Interviewer: The target is the tellurite resistance protein TerB from Flavobacteriaceae: MERKDIDFYQVLGKLFYAVAATDKRVVAEEINAFKKYLKTKWIKAEEFKNHNNYEGIKQIYLTFEALNQQDSPDPETYFEAFIKFKKNNEHLFSKNLKQLISSTAHAIANSYARKNKSELIMLAQLDLELKKE

The starting binder is: NELEEEEREAQERFYDEVVGLIEENVDKFMKKYKEIKKNPGGGGSSSSKEKLKRALKKFIKSLEEQYDRLEKELEEELERLRRRERRQ

Here is the predicted structure of the unmutated complex.
Amino acid sequence: MERKDIDFYQVLGKLFYAVAATDKRVVAEEINAFKKYLKTKWIKAEEFKNHNNYEGIKQIYLTFEALNQQDSPDPETYFEAFIKFKKNNEHLFSKNLKQLISSTAHAIANSYARKNKSELIMLAQLDLELKKE
Amino acid sequence: NELEEEEREAQERFYDEVVGLIEENVDKFMKKYKEIKKNPGGGGSSSSKEKLKRALKKFIKSLEEQYDRLEKELEEELERLRRRERRQ
Repeated sequence: MERKDIDFYQVLGKLFYAVAATDKRVVAEEINAFKKYLKTKWIKAEEFKNHNNYEGIKQIYLTFEALNQQDSPDPETYFEAFIKFKKNNEHLFSKNLKQLISSTAHAIANSYARKNKSELIMLAQLDLELKKE
Repeated sequence: NELEEEEREAQERFYDEVVGLIEENVDKFMKKYKEIKKNPGGGGSSSSKEKLKRALKKFIKSLEEQYDRLEKELEEELERLRRRERRQ
């Protein structure tokens, strides 16, 4: 619990990639919003005040970047991976972390000139899942 | 320019409505979720899982229908703004 495994950081990268790629492409505005949140909000969050916070948060981005290099992204698969991980690891997801996850996902979606229906559904499902215990 | 500003304002109102749509539907689902968890019924966890699956399907369908309505309203407003500009 005090130290989170690499799988935790990788599944967050999968989640944020899924949000950015809901319409099957990722644009620079989404990448920039994502990187900004990692550098400004995630680095400073109380949940990550241990020796591994920089390397773990870097792994979130590296996972996102690796997925973005794929020819045929499958955002639904990566979203489901996050949901499954969260259900099996509820103890890792504090209220403050859930808020940070939600705000990061919304920032990615809002960085773009308009939302689409796929982003709406995924954001709604994410917020619903984060409110479950 | 005037048209671009009016279109931006219409899109901002649309985005605000979408955020409210998410919040309202999540709140409705969470009330149903809590009710199912408190009163699982005689069927046990299996029956509760089916009830939750149905509630989730209704949640997604409601979101899709409400979004489609909001998007159509935005498109109609943008068309009215563009027609008015062409008449001036």

Designer: All structures and binding effects here are computed, not measured, and may be mistaken.

Interviewer: The first round changes the binder's phenylalanine 29 to leucine and tyrosine 67 to phenylalanine. Phe29 rests on the target's Leu128. Tyr67 hydrogen-bonds to the Lys115 backbone and lies against Asn116, Lys117 and Leu120, all target residues, as is everything numbered above 100. How does predicted affinity change?

Designer: It falls. Leu29 still meets Leu128, but Phe59 loses it, and Phe67 cannot make the hydrogen bond. Thinner cover over hydrophobic Leu128 may contribute.

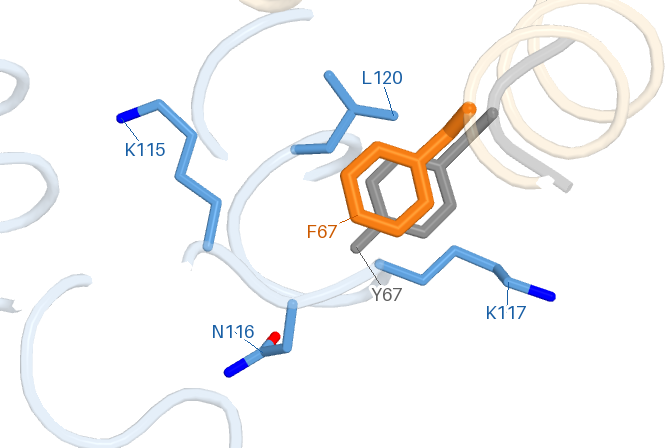
Tyrosine 67 to phenylalanine beside Lys115, Lys117 and Leu120, with the old side chain gray, the new orange and target residues blue. Each close-up shows one of several predicted models, with close polar atoms joined by dashes; some don't hold up in repeat predictions, and the text doesn't count them.

Interviewer: Next come tyrosine 15 to aspartate, tyrosine 33 to phenylalanine and tyrosine 67 to arginine. Tyr15 grazes Lys115, Tyr33 touches Lys132, and Tyr67 is as before. What is the outcome?

Designer: Impaired binding is predicted. Asp15 gains Asn110 and a hydrogen bond to the Lys115 backbone, while the other two keep their partners. Arginine's positive charge may sit poorly among the target's lysines.

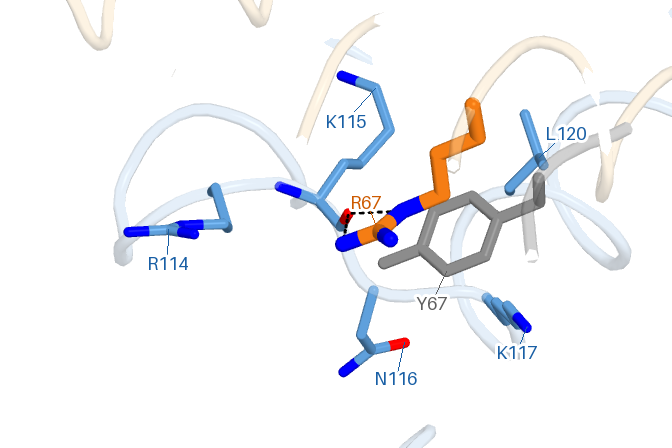
Tyrosine 67 to arginine, near Arg114, Lys115 and Lys117.

Interviewer: Now glutamate 12 to glutamine, tyrosine 15 to phenylalanine and tyrosine 67 to phenylalanine. Glu12 has no lasting contact, and both tyrosines reach Lys115. Which way does binding move?

Designer: Neither way, in the prediction. Phe15 settles against Asn110, Ala113 and Lys115, perhaps offsetting the hydrogen bond lost at 67. The starting binder remains the working design.

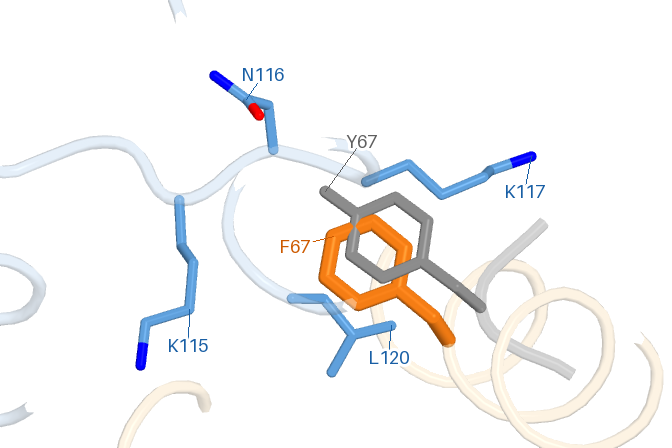
Tyrosine 67 to phenylalanine, with Lys115, Asn116, Lys117 and Leu120.

Interviewer: Take tyrosine 33 to arginine, phenylalanine 59 to tryptophan and tyrosine 67 to phenylalanine. Tyr33 meets Lys132, Phe59 covers Ala124 and Leu128, and Tyr67 spans Lys115 to Leu120. What happens to affinity?

Designer: Predicted affinity drops. Arg33 brings a like charge near Lys132. Trp59 keeps its partners and Phe67 shifts toward Ile121, but Ile22 loses Leu120. Repulsion or tryptophan's bulk could be responsible.

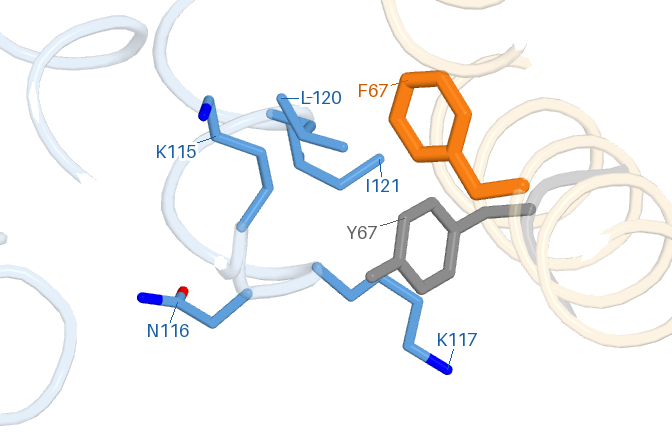
Tyrosine 67 to phenylalanine, alongside Lys117, Leu120 and Ile121.

Interviewer: Consider methionine 30 to valine and aspartate 68 to glutamate. Met30 lies against Lys131, and Asp68 forms a salt bridge with Lys117. How does binding fare?

Designer: It is expected to weaken. Glu68 preserves the bridge, but Val30 only brushes Leu128 and Lys131, and Val26 trades Lys131 for Ala124. Valine may lack methionine's reach.

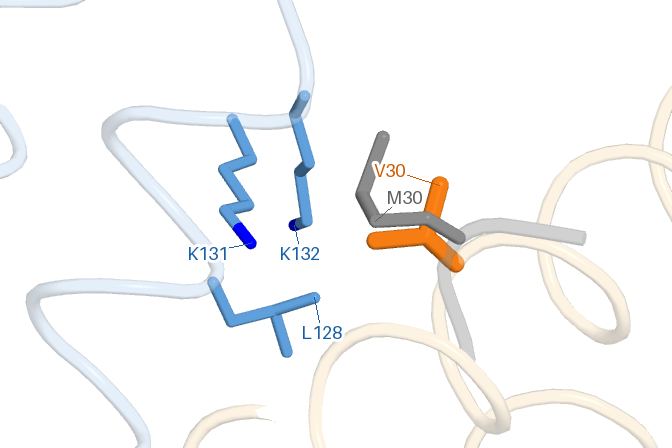
Methionine 30 to valine, near Leu128, Lys131 and Lys132.

Interviewer: Then phenylalanine 59 to alanine and aspartate 68 to threonine, at the contacts with Ala124 and Leu128 and the bridge to Lys117. Up or down?

Designer: Predicted binding goes sharply down, with no reliable placement of the binder. Removing both a hydrophobic ring and a charge pair probably costs too much.

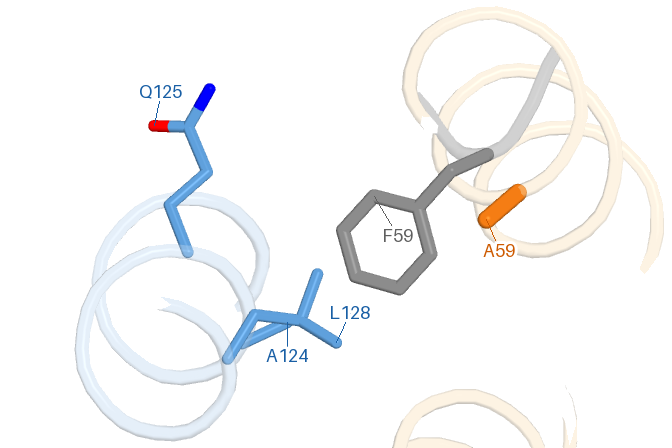
Phenylalanine 59 to alanine, opposite Ala124, Gln125 and Leu128.

Interviewer: This round has glutamine 11 to tyrosine, phenylalanine 14 to methionine and valine 26 to isoleucine. Gln11 skims Ala113, Phe14 has no steady partner, and Val26 meets Asp127, Leu128 and Lys131. What does affinity do?

Designer: Predicted affinity rises, and all three enter the working design. Tyr11 lies against the loop residues Ala113 and Arg114, hydrogen-bonding to the latter. Ile26 meets Asp127 and Leu128, while Met14 stays uninvolved. Tyr15 gains a hydrogen bond to His106, although Asp27 loses its salt bridge to Lys131. Broader loop contact plausibly helps, but no replacement can be credited alone.

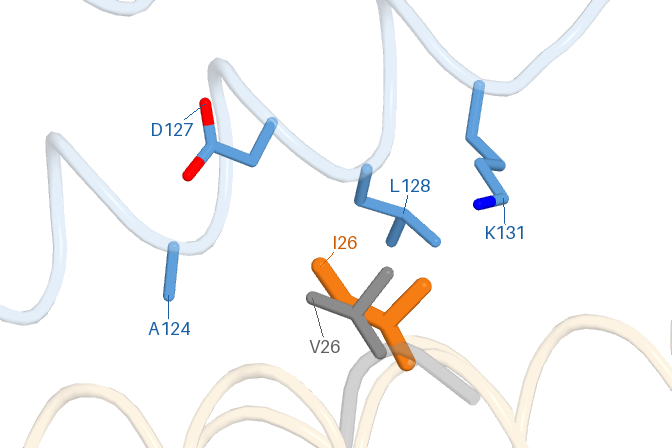
Valine 26 to isoleucine, with Asp127, Leu128 and Lys131.

Interviewer: Next are tyrosine 67 to phenylalanine and arginine 83 to glutamate. Tyr67 now rests on Lys117 and Leu120 without a hydrogen bond, and Arg83 has no regular contact. What is the result?

Designer: Improved binding is predicted, and both are kept. Phe67 adds Ile121, though Leu63 loses it and Glu64 loses Lys117. With the hydroxyl no longer bonding to the target, a plain ring may suit this hydrophobic patch. Glu83 makes no steady contact, but could complement the positive surface from a distance.

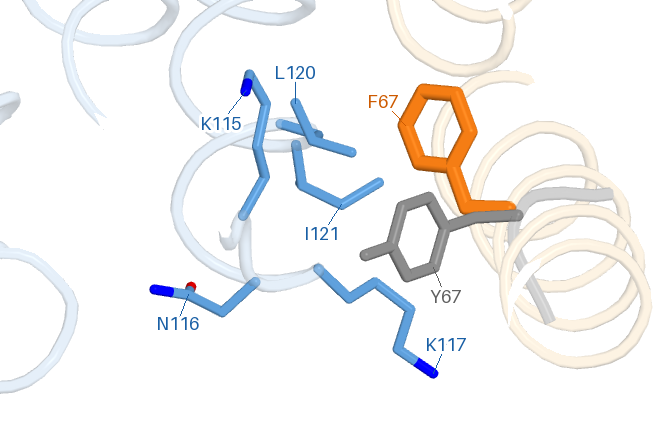
Tyrosine 67 to phenylalanine, facing Lys117, Leu120 and Ile121.

Interviewer: Now glutamate 12 to asparagine and tyrosine 15 to phenylalanine. Glu12 is unengaged, while Tyr15 hydrogen-bonds to His106 and touches Asn110, Lys115 and Leu120. Does binding shift?

Designer: Not appreciably in the prediction, so neither is kept. Asn12 grazes Asn110, and Phe15 nestles among His106, Ala109, Asn110, Leu120 and Leu123. Added hydrophobic contact may repay the missing hydrogen bond.

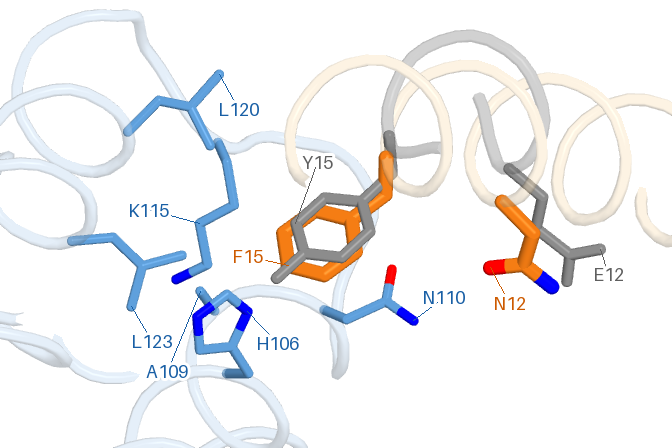
Tyrosine 15 to phenylalanine and glutamate 12 to asparagine, near His106, Asn110 and Leu123.

Interviewer: What about isoleucine 26 to tyrosine and phenylalanine 59 to histidine? Ile26 touches Asp127, Leu128 and Lys131, and Phe59 covers Ala124 and Leu128.

Designer: Predicted affinity falls steeply, and no trustworthy arrangement emerges. Tyrosine may crowd the site, and histidine may be too polar for it.

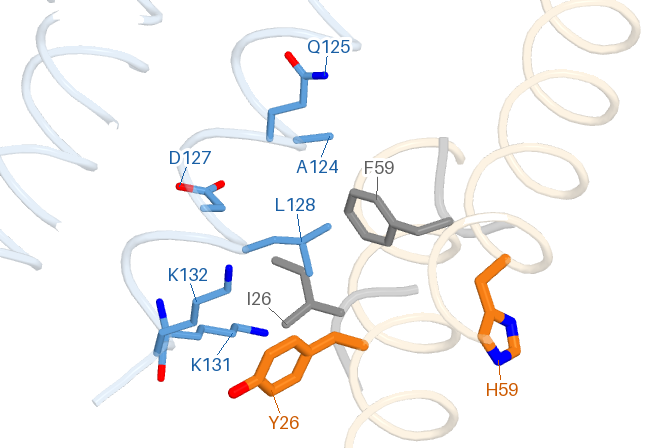
Isoleucine 26 to tyrosine and phenylalanine 59 to histidine, around Ala124, Leu128 and Lys131.

Interviewer: Take tyrosine 15 to phenylalanine, valine 18 to glutamine and isoleucine 26 to valine. Tyr15 bonds to His106, Val18 rests on Leu120, and Ile26 spans Asp127 to Lys131. How does binding fare?

Designer: It is predicted to be severely impaired. Phe15 retains only Asn110 and Lys115, Val26 loses Asp127, and Gln18 puts a polar amide against Leu120. These effects may compound.

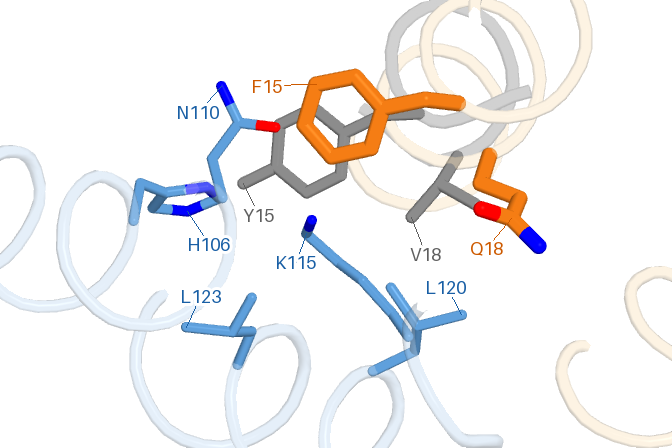
Tyrosine 15 to phenylalanine and valine 18 to glutamine, near Asn110, Lys115 and Leu120.

Interviewer: Then glutamate 6 to alanine, tyrosine 15 to phenylalanine and valine 18 to serine. Glu6 has no stable partner, while the other two share Leu120. In which direction does binding go?

Designer: It stays about level in the prediction. Ala6 remains uninvolved, Phe15 reaches Ala109 and Leu123, and Ser18 still touches Leu120. A small polar residue seems tolerable at 18 in this combination.

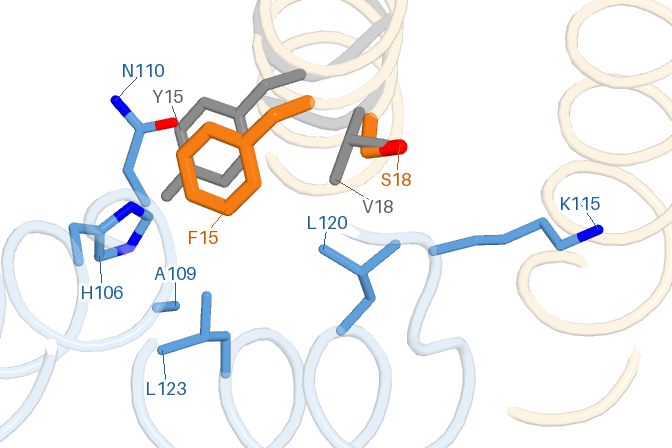
Tyrosine 15 to phenylalanine and valine 18 to serine, with Ala109, Leu120 and Leu123.

Interviewer: Consider tyrosine 11 to tryptophan and tyrosine 15 to asparagine. Tyr11 lies on Ala113 and Arg114, and Tyr15 reaches His106, Asn110, Lys115 and Leu120. What happens to predicted affinity?

Designer: It declines. Trp11 keeps only Arg114, and Asn15 exchanges its contacts for a hydrogen bond to the Ala113 backbone. That probably cannot replace a ring's broad surface.

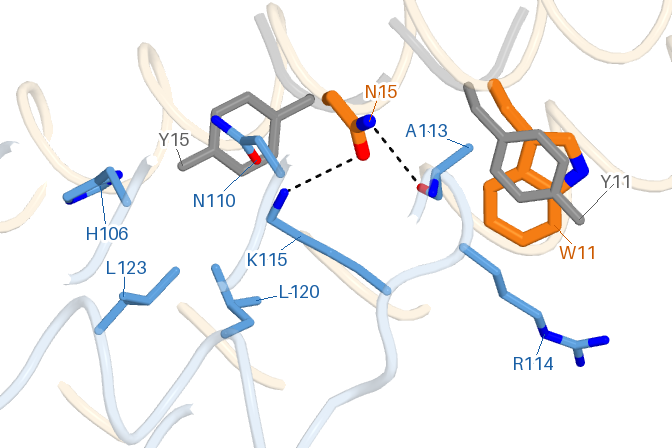
Tyrosine 15 to asparagine and tyrosine 11 to tryptophan, beside His106, Ala113 and Arg114.

Interviewer: Next come phenylalanine 29 to threonine, phenylalanine 59 to tryptophan and glutamate 71 to aspartate. Both rings touch Leu128, Phe29 also meets Lys132, and Glu71 hydrogen-bonds to the Lys117 backbone. The outcome?

Designer: Much weaker predicted binding. Thr29 loses Lys132 and the shorter Asp71 loses contact, though Trp59 adds Gln125. Lost reach and altered packing around Leu128 may both matter.

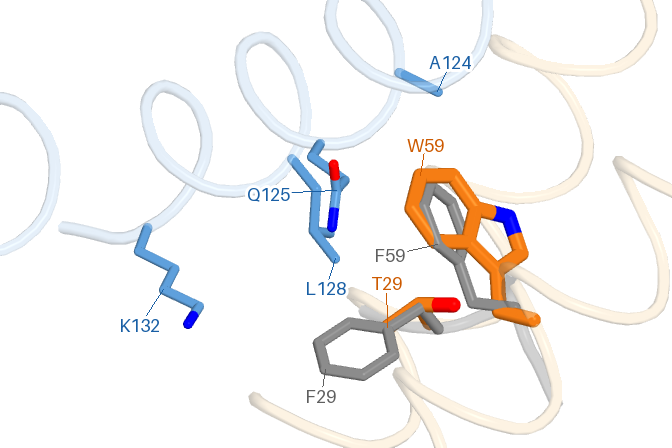
Phenylalanine 59 to tryptophan and phenylalanine 29 to threonine, around Ala124, Leu128 and Lys132.

Interviewer: Now tyrosine 15 to phenylalanine and valine 18 to asparagine, where Tyr15 bonds to His106 and both touch Leu120. Which way does binding move?

Designer: Downward, by prediction. Phe15 gives up the bond but adds Ala109 and Leu123, and Asn18 meets Leu120. Since Phe15 appears in neutral rounds, I suspect the amide, which is costlier to bury than serine's small hydroxyl.

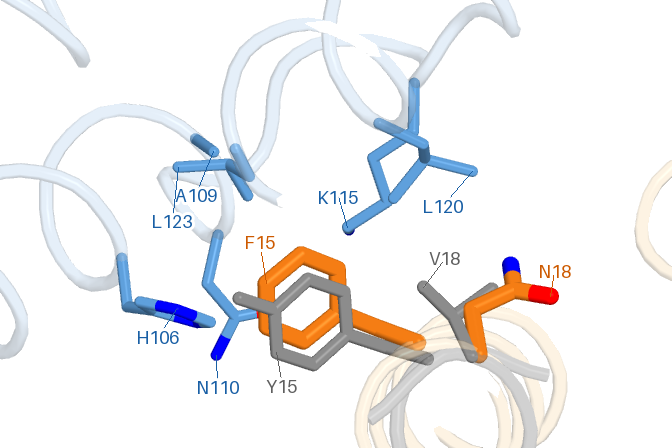
Tyrosine 15 to phenylalanine and valine 18 to asparagine, near Ala109, Leu120 and Leu123.

Interviewer: Suppose tyrosine 15 to phenylalanine and valine 18 to asparagine are joined by serine 46 to glycine. Ser46, on the binder's second helix, has no steady target contact. How does affinity respond?

Designer: Predicted affinity drops far below the working design's. Contacts at 15 and 18 resemble the previous round's, and Gly46 has none, so they hardly explain the larger loss. Glycine might loosen the helix.

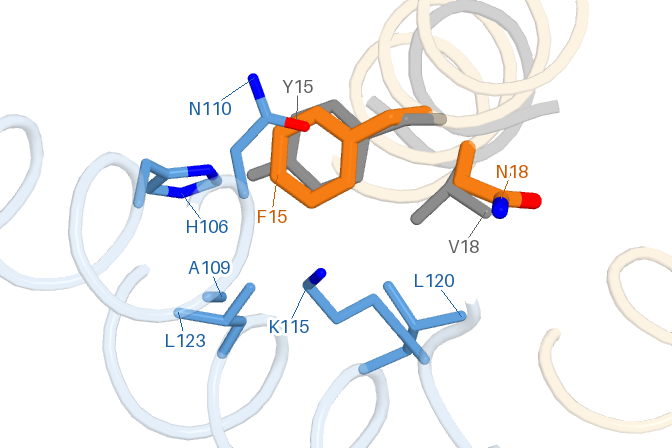
Tyrosine 15 to phenylalanine and valine 18 to asparagine, with His106, Asn110 and Leu120.

Interviewer: Take leucine 56 to lysine and glutamate 75 to aspartate. Leu56 brushes Leu128, and Glu75 has no lasting partner. What is the effect?

Designer: Essentially unchanged binding is predicted, so neither is kept. Lys56 forms a salt bridge with Glu129, and Asp75 with Arg114. Such peripheral pairs may gain little over interacting with water.

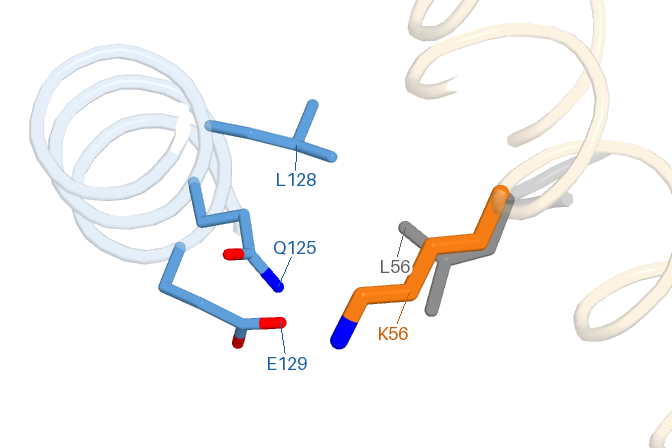
Leucine 56 to lysine, near Gln125, Leu128 and Glu129.

Interviewer: Then phenylalanine 59 to leucine and leucine 63 to methionine. Phe59 covers Ala124 and Leu128, while Leu63 lightly touches Ile121 and Ala124. Where does binding go?

Designer: Steeply downward in the prediction, with no dependable bound position. Hydrophobicity alone seems insufficient here, and the ring's shape may matter.

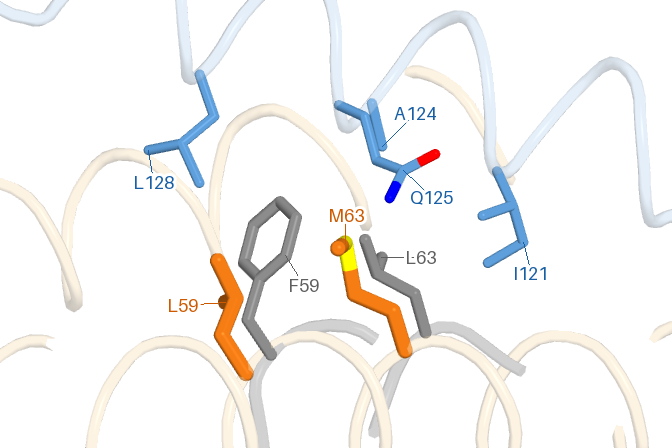
Phenylalanine 59 to leucine and leucine 63 to methionine, opposite Ile121, Ala124 and Leu128.

Interviewer: Which design is best overall?

Designer: The working design from round eight, with Tyr11, Met14, Ile26, Phe67 and Glu83. It has a confidently modelled interface and is predicted to bind better than the start: NELEEEEREAYERMYDEVVGLIEENIDKFMKKYKEIKKNPGGGGSSSSKEKLKRALKKFIKSLEEQFDRLEKELEEELERLRERERRQ

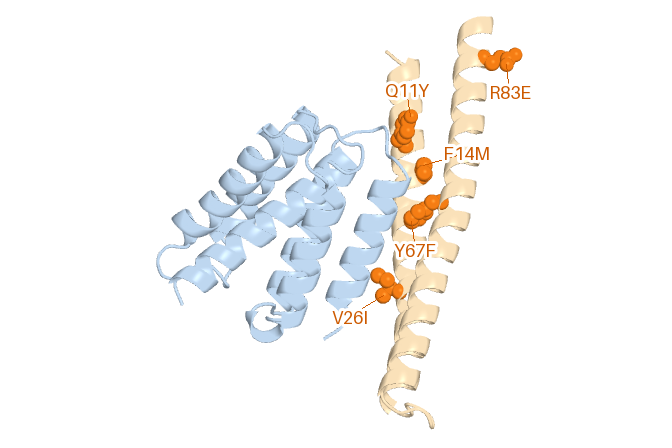
The whole final complex, with the target pale blue, the binder pale orange and side chains that differ from the start as orange spheres.

Interviewer: What does this target want from a binder?

Designer: The predictions favor hydrophobic cover along the target helix bearing Leu120, Ile121, Ala124 and Leu128. The binder supplies it through Val18, Ile22, Ile26, Phe29, Phe59 and Phe67, with Met30 reaching Lys131. They also favor tyrosine at 11 against the Ala113 and Arg114 loop, tyrosine or phenylalanine at 15, and the acidic Asp68 and Glu71 beside Lys117.

Every variant that replaces Phe59 fares worse, although always alongside other changes. With the same caution, avoid shrinking 29 or 30, amides at 18, arginine near the target's lysines, and glycine at 46. Extra salt bridges at the edge bring no clear predicted gain.